# Nanobody replacements against a YjzC family protein

The target is a bacterial YjzC family protein: MPVFQKEKTMASKPVFRPGQEAPRSGQWEQIGPRGGRTGNERTVTRGEPLPPTPRPGMGYILVDPTKHGGRSK

The starting nanobody, numbered sequentially along its chain: QVQLQESGGGLVQPGGSLRLSCAASGLTSSNYWASWYRQAPGKERELVATTNDKYGNTQYADSVKGRFTISRDNAKNTVSLQMNSLKPEDTAVYYCNLLLAGYDYYKNYWGQGTQVTVSS

Predicted starting complex, target first:
């Protein structure tokens, strides 16, 4: 079974880990260890380390308005 | 090397208060999350409270909001958890945790735990 560095639950959205510095300010959603969405969001400033998660193995995704077309890349 | 030592646990009646303390040594940065987690028998370890003074960001589990207060004393390198209005469901081993920022996201440091028992 192929193994990624981290499990992705949303197409193309990278998963970040607690303690990594946020590359963008915004709302960051906590996701479960197997990539399940929780709906729990935290406001995090660019450069701020992502906060501890409620349980081990959880991560974060940026809840980014990718629908707004102004961001390439 | 960062080392953490917890204190302040004990037996207390419902409605009572305890103050947990965590002394940290070996810290080289102030940019970290300081947290308290707890683990009751048969349950997963869960986040209770966390704070990062650099960004002024403090968060609590819903079950403890309004009752618990996390604080840091940077001069003494201590992290405290004031626990008021304690309930039997707060019974757990409480762990101090530091999560160091910006280097290696696996730089979690844990204390040994201190038992809090809330019982009539």
């Amino acid at each position: 079974m192929p193994v990624f560095q981290k499990e992705k639950t949303m197409a193309s959205k990278p998963v970040f880990r607690p303690g990594q510095e946020a590359p963008r300010s915004g709302q960051w959603e906590q996701i479960g260890p197997r990539g399940g969405r929780t709906g729990n969001e935290r406001t995090v400033t660019r450069g701020e380390p992502l906060p501890p998660t409620p349980r081990p193995g959880m991560g974060y995704i940026l809840v980014d308005p990718t629908k707004h077309g102004g961001r390439s890349k | 090397q960062v080392q953490l030592q917890e204190s302040g646990g004990g037996l207390v009646q419902p409605g009572g208060s305890l103050r947990l303390s965590c002394a940290a040594s070996g810290l080289t940065s102030s940019n970290y999350w300081a947290s308290w987690y707890r683990q009751a028998p048969g349950k997963e370890r869960e986040l209770v409270a966390t704070t990062n003074d650099k960004y002024g960001n403090t968060q609590y589990a819903d079950s403890v909001k309004g009752r618990f207060t996390i604080s840091r004393d940077n001069a003494k390198n201590t992290v405290s958890l004031q626990m008021n209005s304690l309930k039997p469901e707060d019974t757990a081993v409480y762990y101090c945790n530091l999560l160091l920022a910006g280097y290696d996201y696996y730089k979690n440091y844990w204390g040994q735990g201190t038992q809090v028992t809330v019982s009539s």

All structures here are computer-generated, and each effect on binding is predicted from them rather than measured.

1. Q: Binder Y103, in CDR3, makes no steady target contact. What does Y103→R do? A: Computed binding goes up, and this becomes the working design. R103 only grazes target E21, while binder R45 gains packing on target P56. Attraction between arginine and the acidic E21 may contribute.

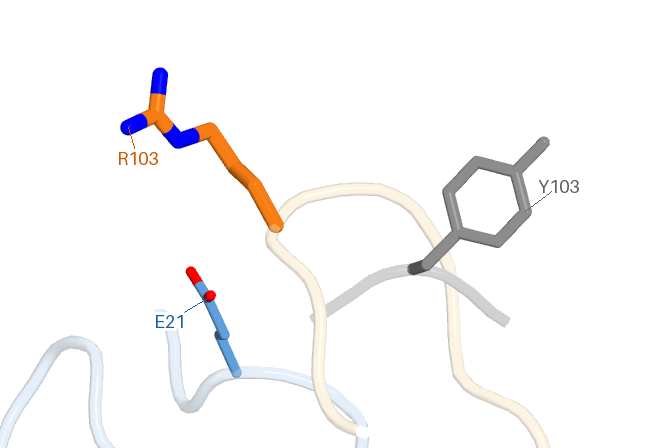
Y103→R near target E21, with the old binder laid onto the new pose; the old side chain is gray, the new one orange and the target blue. In every panel, a dashed line is a polar contact in that particular model; the text counts only contacts that most of the models share.

2. Q: Binder L99, in CDR3, rests against target P18, G19 and P52. How does L99→V fare? A: The modelled interaction gets stronger, and the replacement is kept. V99 touches only P18, but binder W33 gains a hydrogen bond to the target's L50 backbone, and binder Y37 meets target P56. The shorter side chain probably lets the surfaces settle closer.

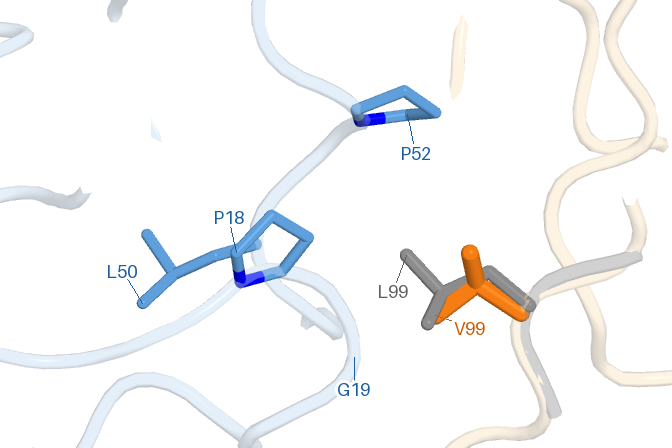
L99→V with target P18, G19, L50 and P52.

3. Q: Binder D104, in CDR3, has no lasting contact with the target. What follows from D104→Y? A: Computed binding stays about level, so D104 remains. Tyrosine finds no partner either, which likely explains the indifference.

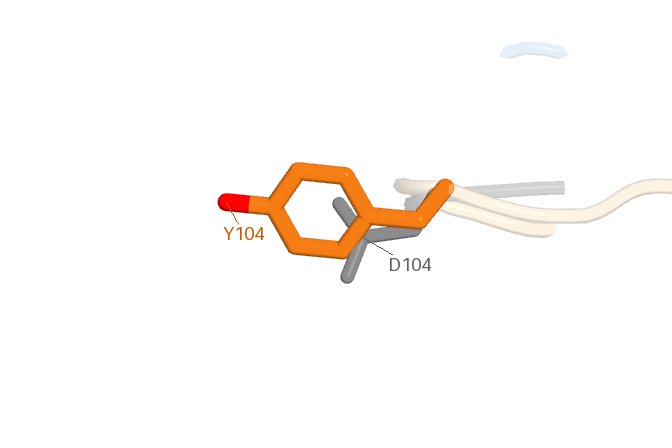
D104→Y, with no target residue close enough to draw.

4. Q: Binder W33, in CDR1, lies along target P49 through P52 and hydrogen-bonds to the backbone of P49 and L50. What happens with W33→H? A: The modelled interaction gets much weaker, and W33 stays. Histidine keeps the other contacts but loses both the packing and the bond at L50. Its smaller ring seems unable to cover this proline-rich stretch as tryptophan does.

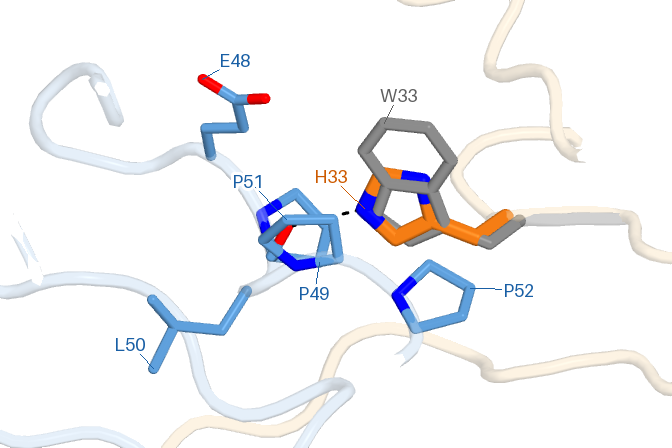
W33→H with target E48, P49, L50, P51 and P52.

5. Q: Binder Y55, in CDR2, leans on target E48 and P49. What is the effect of Y55→E? A: Computed binding goes down, and the candidate is dropped. E55 holds no steady contact, binder W33 loses its grip on target L50, and binder T50 leaves target P52. Losing the ring and placing a negative charge near E48 may both hurt.

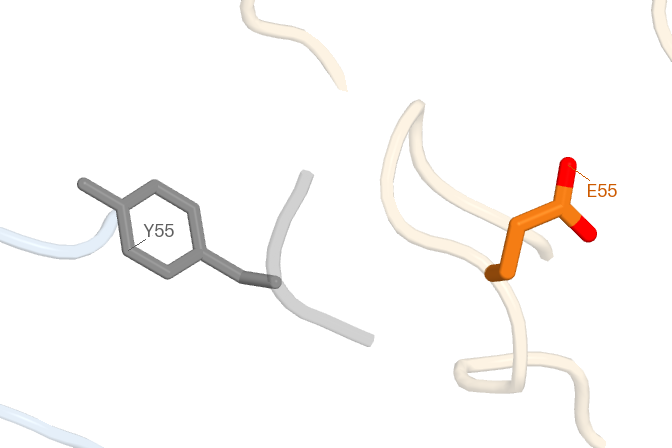
Y55→E, with the old binder laid onto the new pose and no target residue in range.

6. Q: Binder V99 sits against target P18. How does V99→F compare? A: Computed binding goes down sharply, so valine stays. The candidate has no reliable predicted pose, leaving its contacts unknown. A bulky ring plausibly does not fit here.

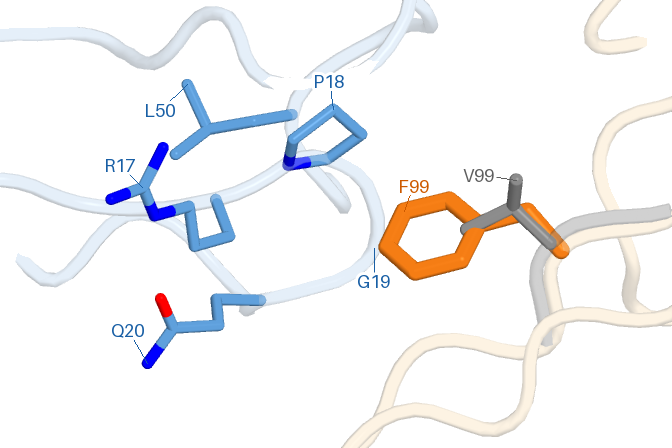
V99→F laid onto the earlier design's pose, with target R17, P18, G19, Q20 and L50.

7. Q: Binder S35, in CDR1, lightly brushes target P52. What comes of S35→F? A: The modelled interaction becomes far weaker, and S35 is retained. The binder cannot be placed on the target with confidence, so crowding near P52 is only a guess. A light contact need not mean there is room to fill.

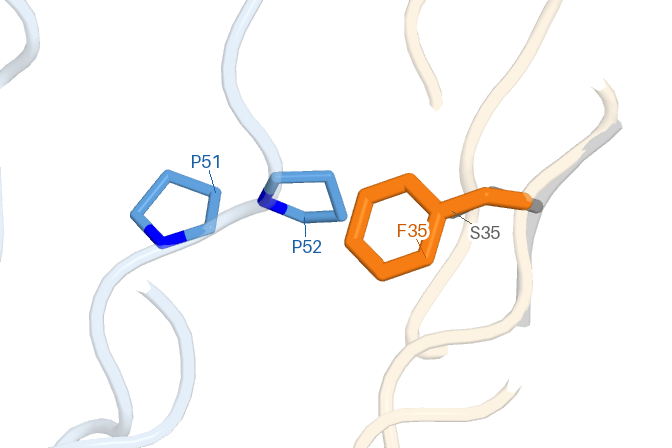
S35→F laid onto the earlier design's pose, with target P51 and P52.

8. Q: With binder V99 still against target P18, what does V99→E do? A: There is a large drop in computed binding, and the working design keeps valine. E99 reaches target P52 as well as P18, but burying a charge between nonpolar rings probably costs more than the added contact returns.

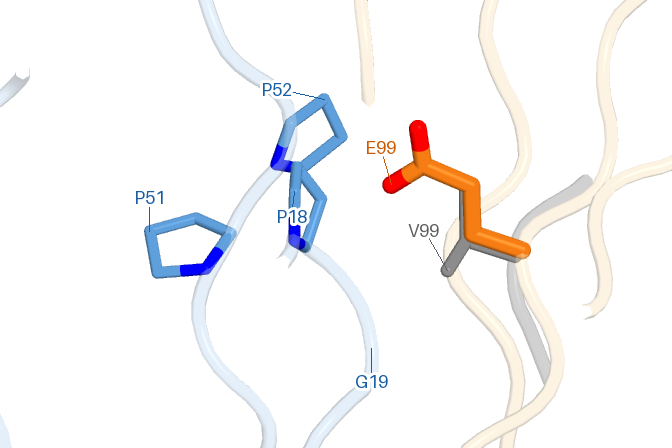
V99→E with target P18, G19, P51 and P52.

9. Q: Binder N52, in CDR2, just reaches target P49. How does N52→S turn out? A: The modelled interaction weakens, so N52 stays. Serine makes no steady contact, and packing is lost between binder W33 and target L50 and between binder L47 and target T53. Asparagine may help position the residues around it.

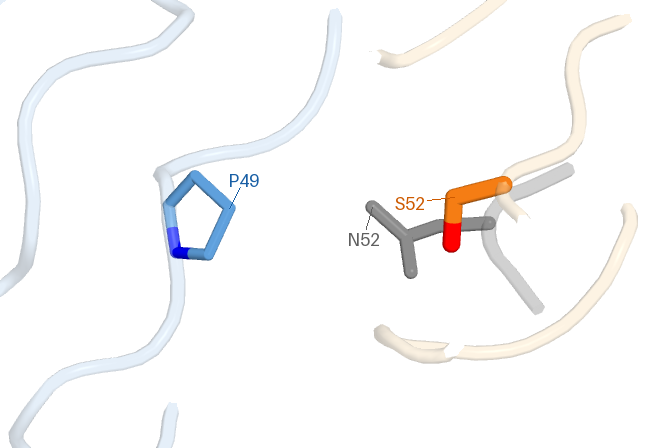
N52→S with target P49.

10. Q: In the working design, binder R103 now forms a salt bridge with target E21. What does R103→F change? A: Computed binding hardly moves, and R103 remains. Phenylalanine has no steady target contact, suggesting that the bridge is dispensable.

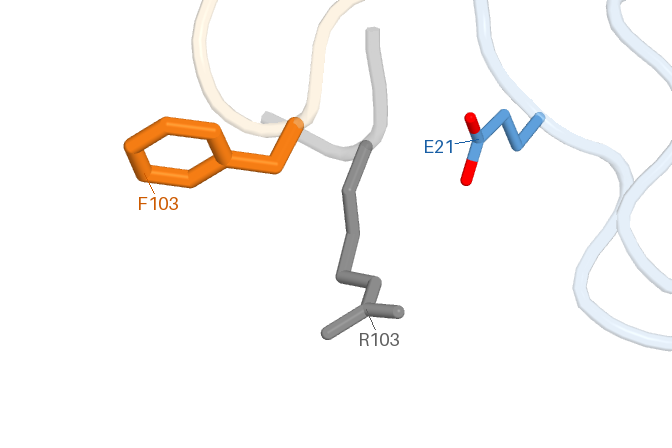
R103→F with target E21.

11. Q: Starting again from binder R103 paired with target E21, what about R103→L? A: The modelled interaction is about as strong as before, and the candidate is set aside. Leucine also fails to engage the target. The contacts therefore do not fully explain arginine's earlier advantage over tyrosine.

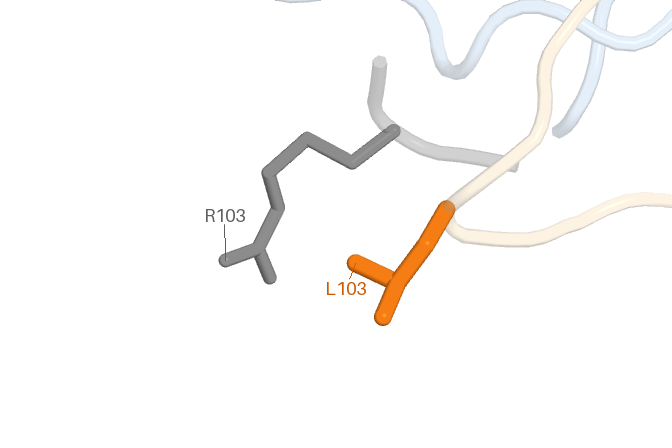
R103→L, with the old binder laid onto the new pose and no target residue in range.

12. Q: Binder G102, in CDR3, makes backbone-to-backbone hydrogen bonds with target G19 and E21. What results from G102→N? A: Computed binding holds steady, and glycine stays. N102 makes the same bonds, presumably because they rely on the main chain and the added side chain has room.

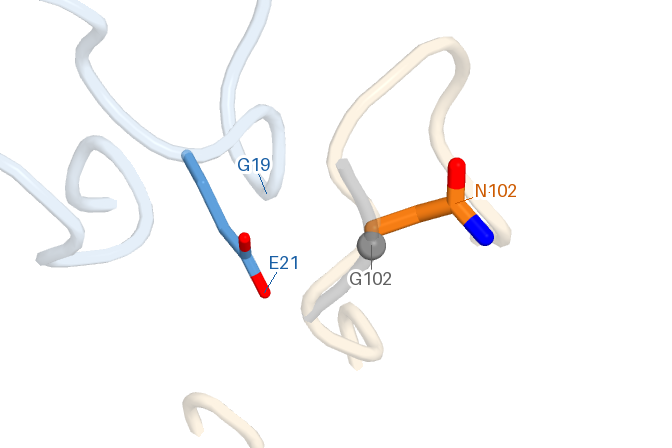
G102→N with target G19 and E21.

13. Q: Binder L100, in CDR3, skims target G19. How does L100→S fare? A: The modelled interaction gets weaker, so leucine is kept. Serine still skims G19, but binder G102 loses its backbone bond to that residue. Leucine may support the loop shape that aligns this bond.

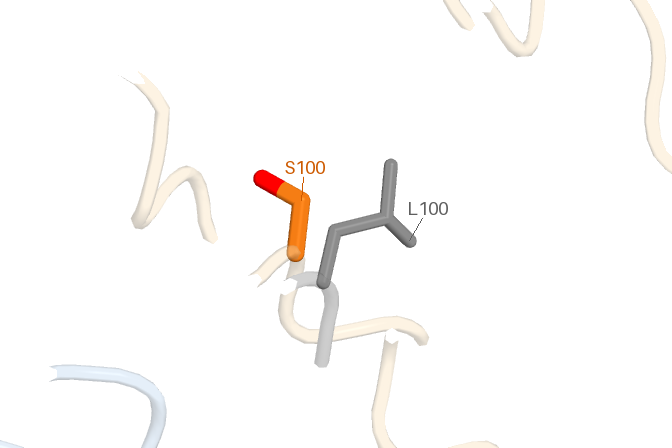
L100→S, with no target residue close enough to draw.

14. Q: Binder Y106, in CDR3, lies against target R17, G19 and Q20. What happens with Y106→H? A: Computed binding goes up, and H106 joins the working design. Histidine makes no steady target contact, so the contacts do not explain the gain. Perhaps the smaller ring lets the loop sit more comfortably.

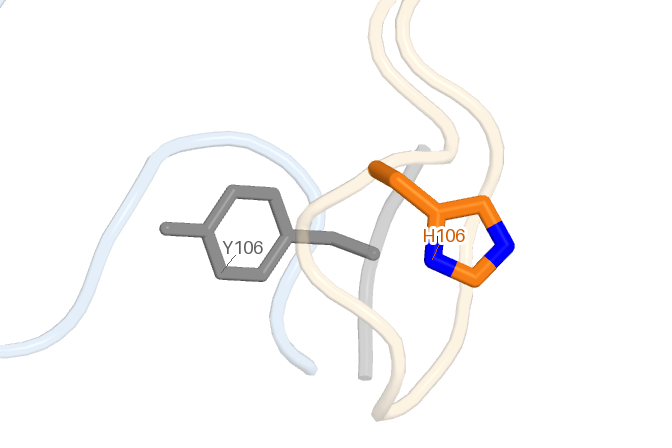
Y106→H, with the old binder laid onto the new pose and no target residue in range.

15. Q: Binder V99 touches target P18 in this working design too. What is the effect of V99→L? A: The modelled interaction gets much weaker, and V99 stands. Leucine again contacts target P18, G19 and P52. Its extra length may prop the surfaces apart, consistent with the other larger residues tried here.

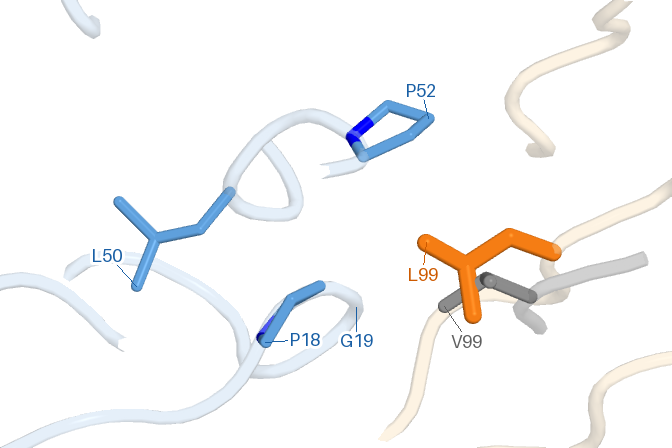
V99→L with target P18, G19, L50 and P52.

16. Q: Binder N108, in CDR3, has no steady partner on the target. What does N108→D do? A: Computed binding is essentially unchanged, and N108 remains. Aspartate also makes no lasting contact, so its charge probably lies too far away to matter.

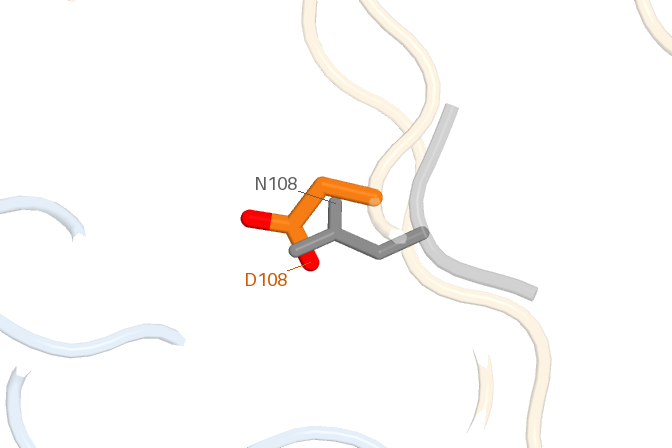
N108→D, with no target residue close enough to draw.

17. Q: Binder T50, in CDR2, presses on target P52. How does T50→G compare? A: The modelled interaction stays about the same, and threonine is retained. Glycine only grazes P52, suggesting that this packing contributes little.

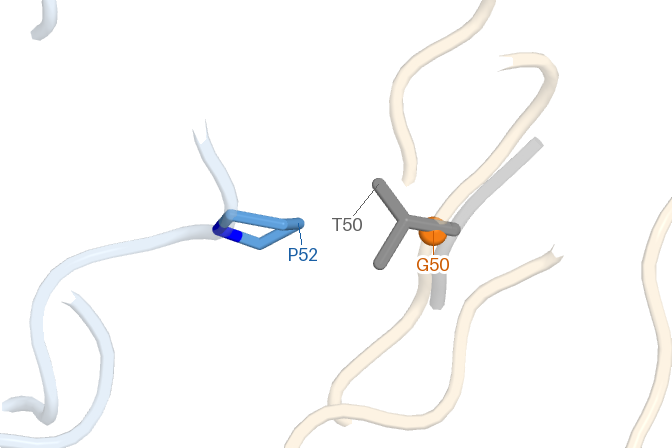
T50→G with target P52.

The best design overall carries L99→V + Y103→R + Y106→H. Its computed binding is far stronger than that of the starting nanobody, and its interface is predicted with moderate confidence.

Its sequence: QVQLQESGGGLVQPGGSLRLSCAASGLTSSNYWASWYRQAPGKERELVATTNDKYGNTQYADSVKGRFTISRDNAKNTVSLQMNSLKPEDTAVYYCNLVLAGRDYHKNYWGQGTQVTVSS

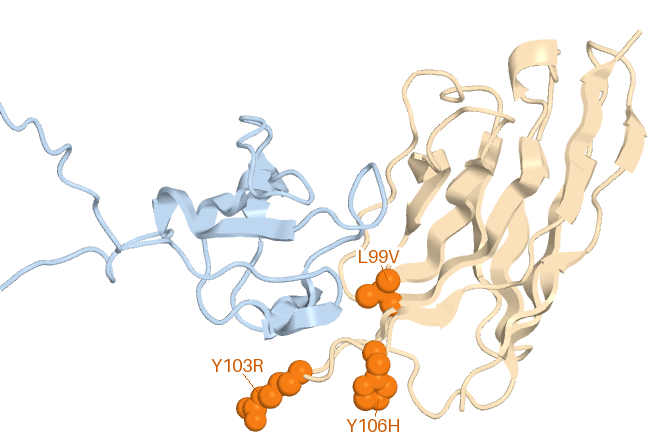
The final complex, with the target pale blue, the binder pale orange and the side chains that differ from the start as orange spheres.

Against this target, the predictions favor a binder that covers exposed prolines and hydrogen-bonds to the nearby backbone. They prefer large aromatics at binder W33, along target P49 through P52, and at binder Y55, against target E48 and P49. At binder position 99, beside target P18, they prefer the compact, nonpolar valine. Binder position 102 bonds to target G19 through its backbone and accepts glycine or asparagine, while binder N52 and L100 appear to give indirect support. Binder framework residues Y37, R45, L47 and W110 contact target T53, P54 or P56, and binder E44 pairs with target R55, though no replacement tests these.

In the binder's CDR3, the predictions also favor histidine over tyrosine at 106 and arginine over tyrosine at 103, where phenylalanine and leucine do about as well as arginine. They argue against extra bulk or negative charge at 99, a large ring at 35, a smaller ring at 33, an acid at 55, and trimming 52 or 100 to serine.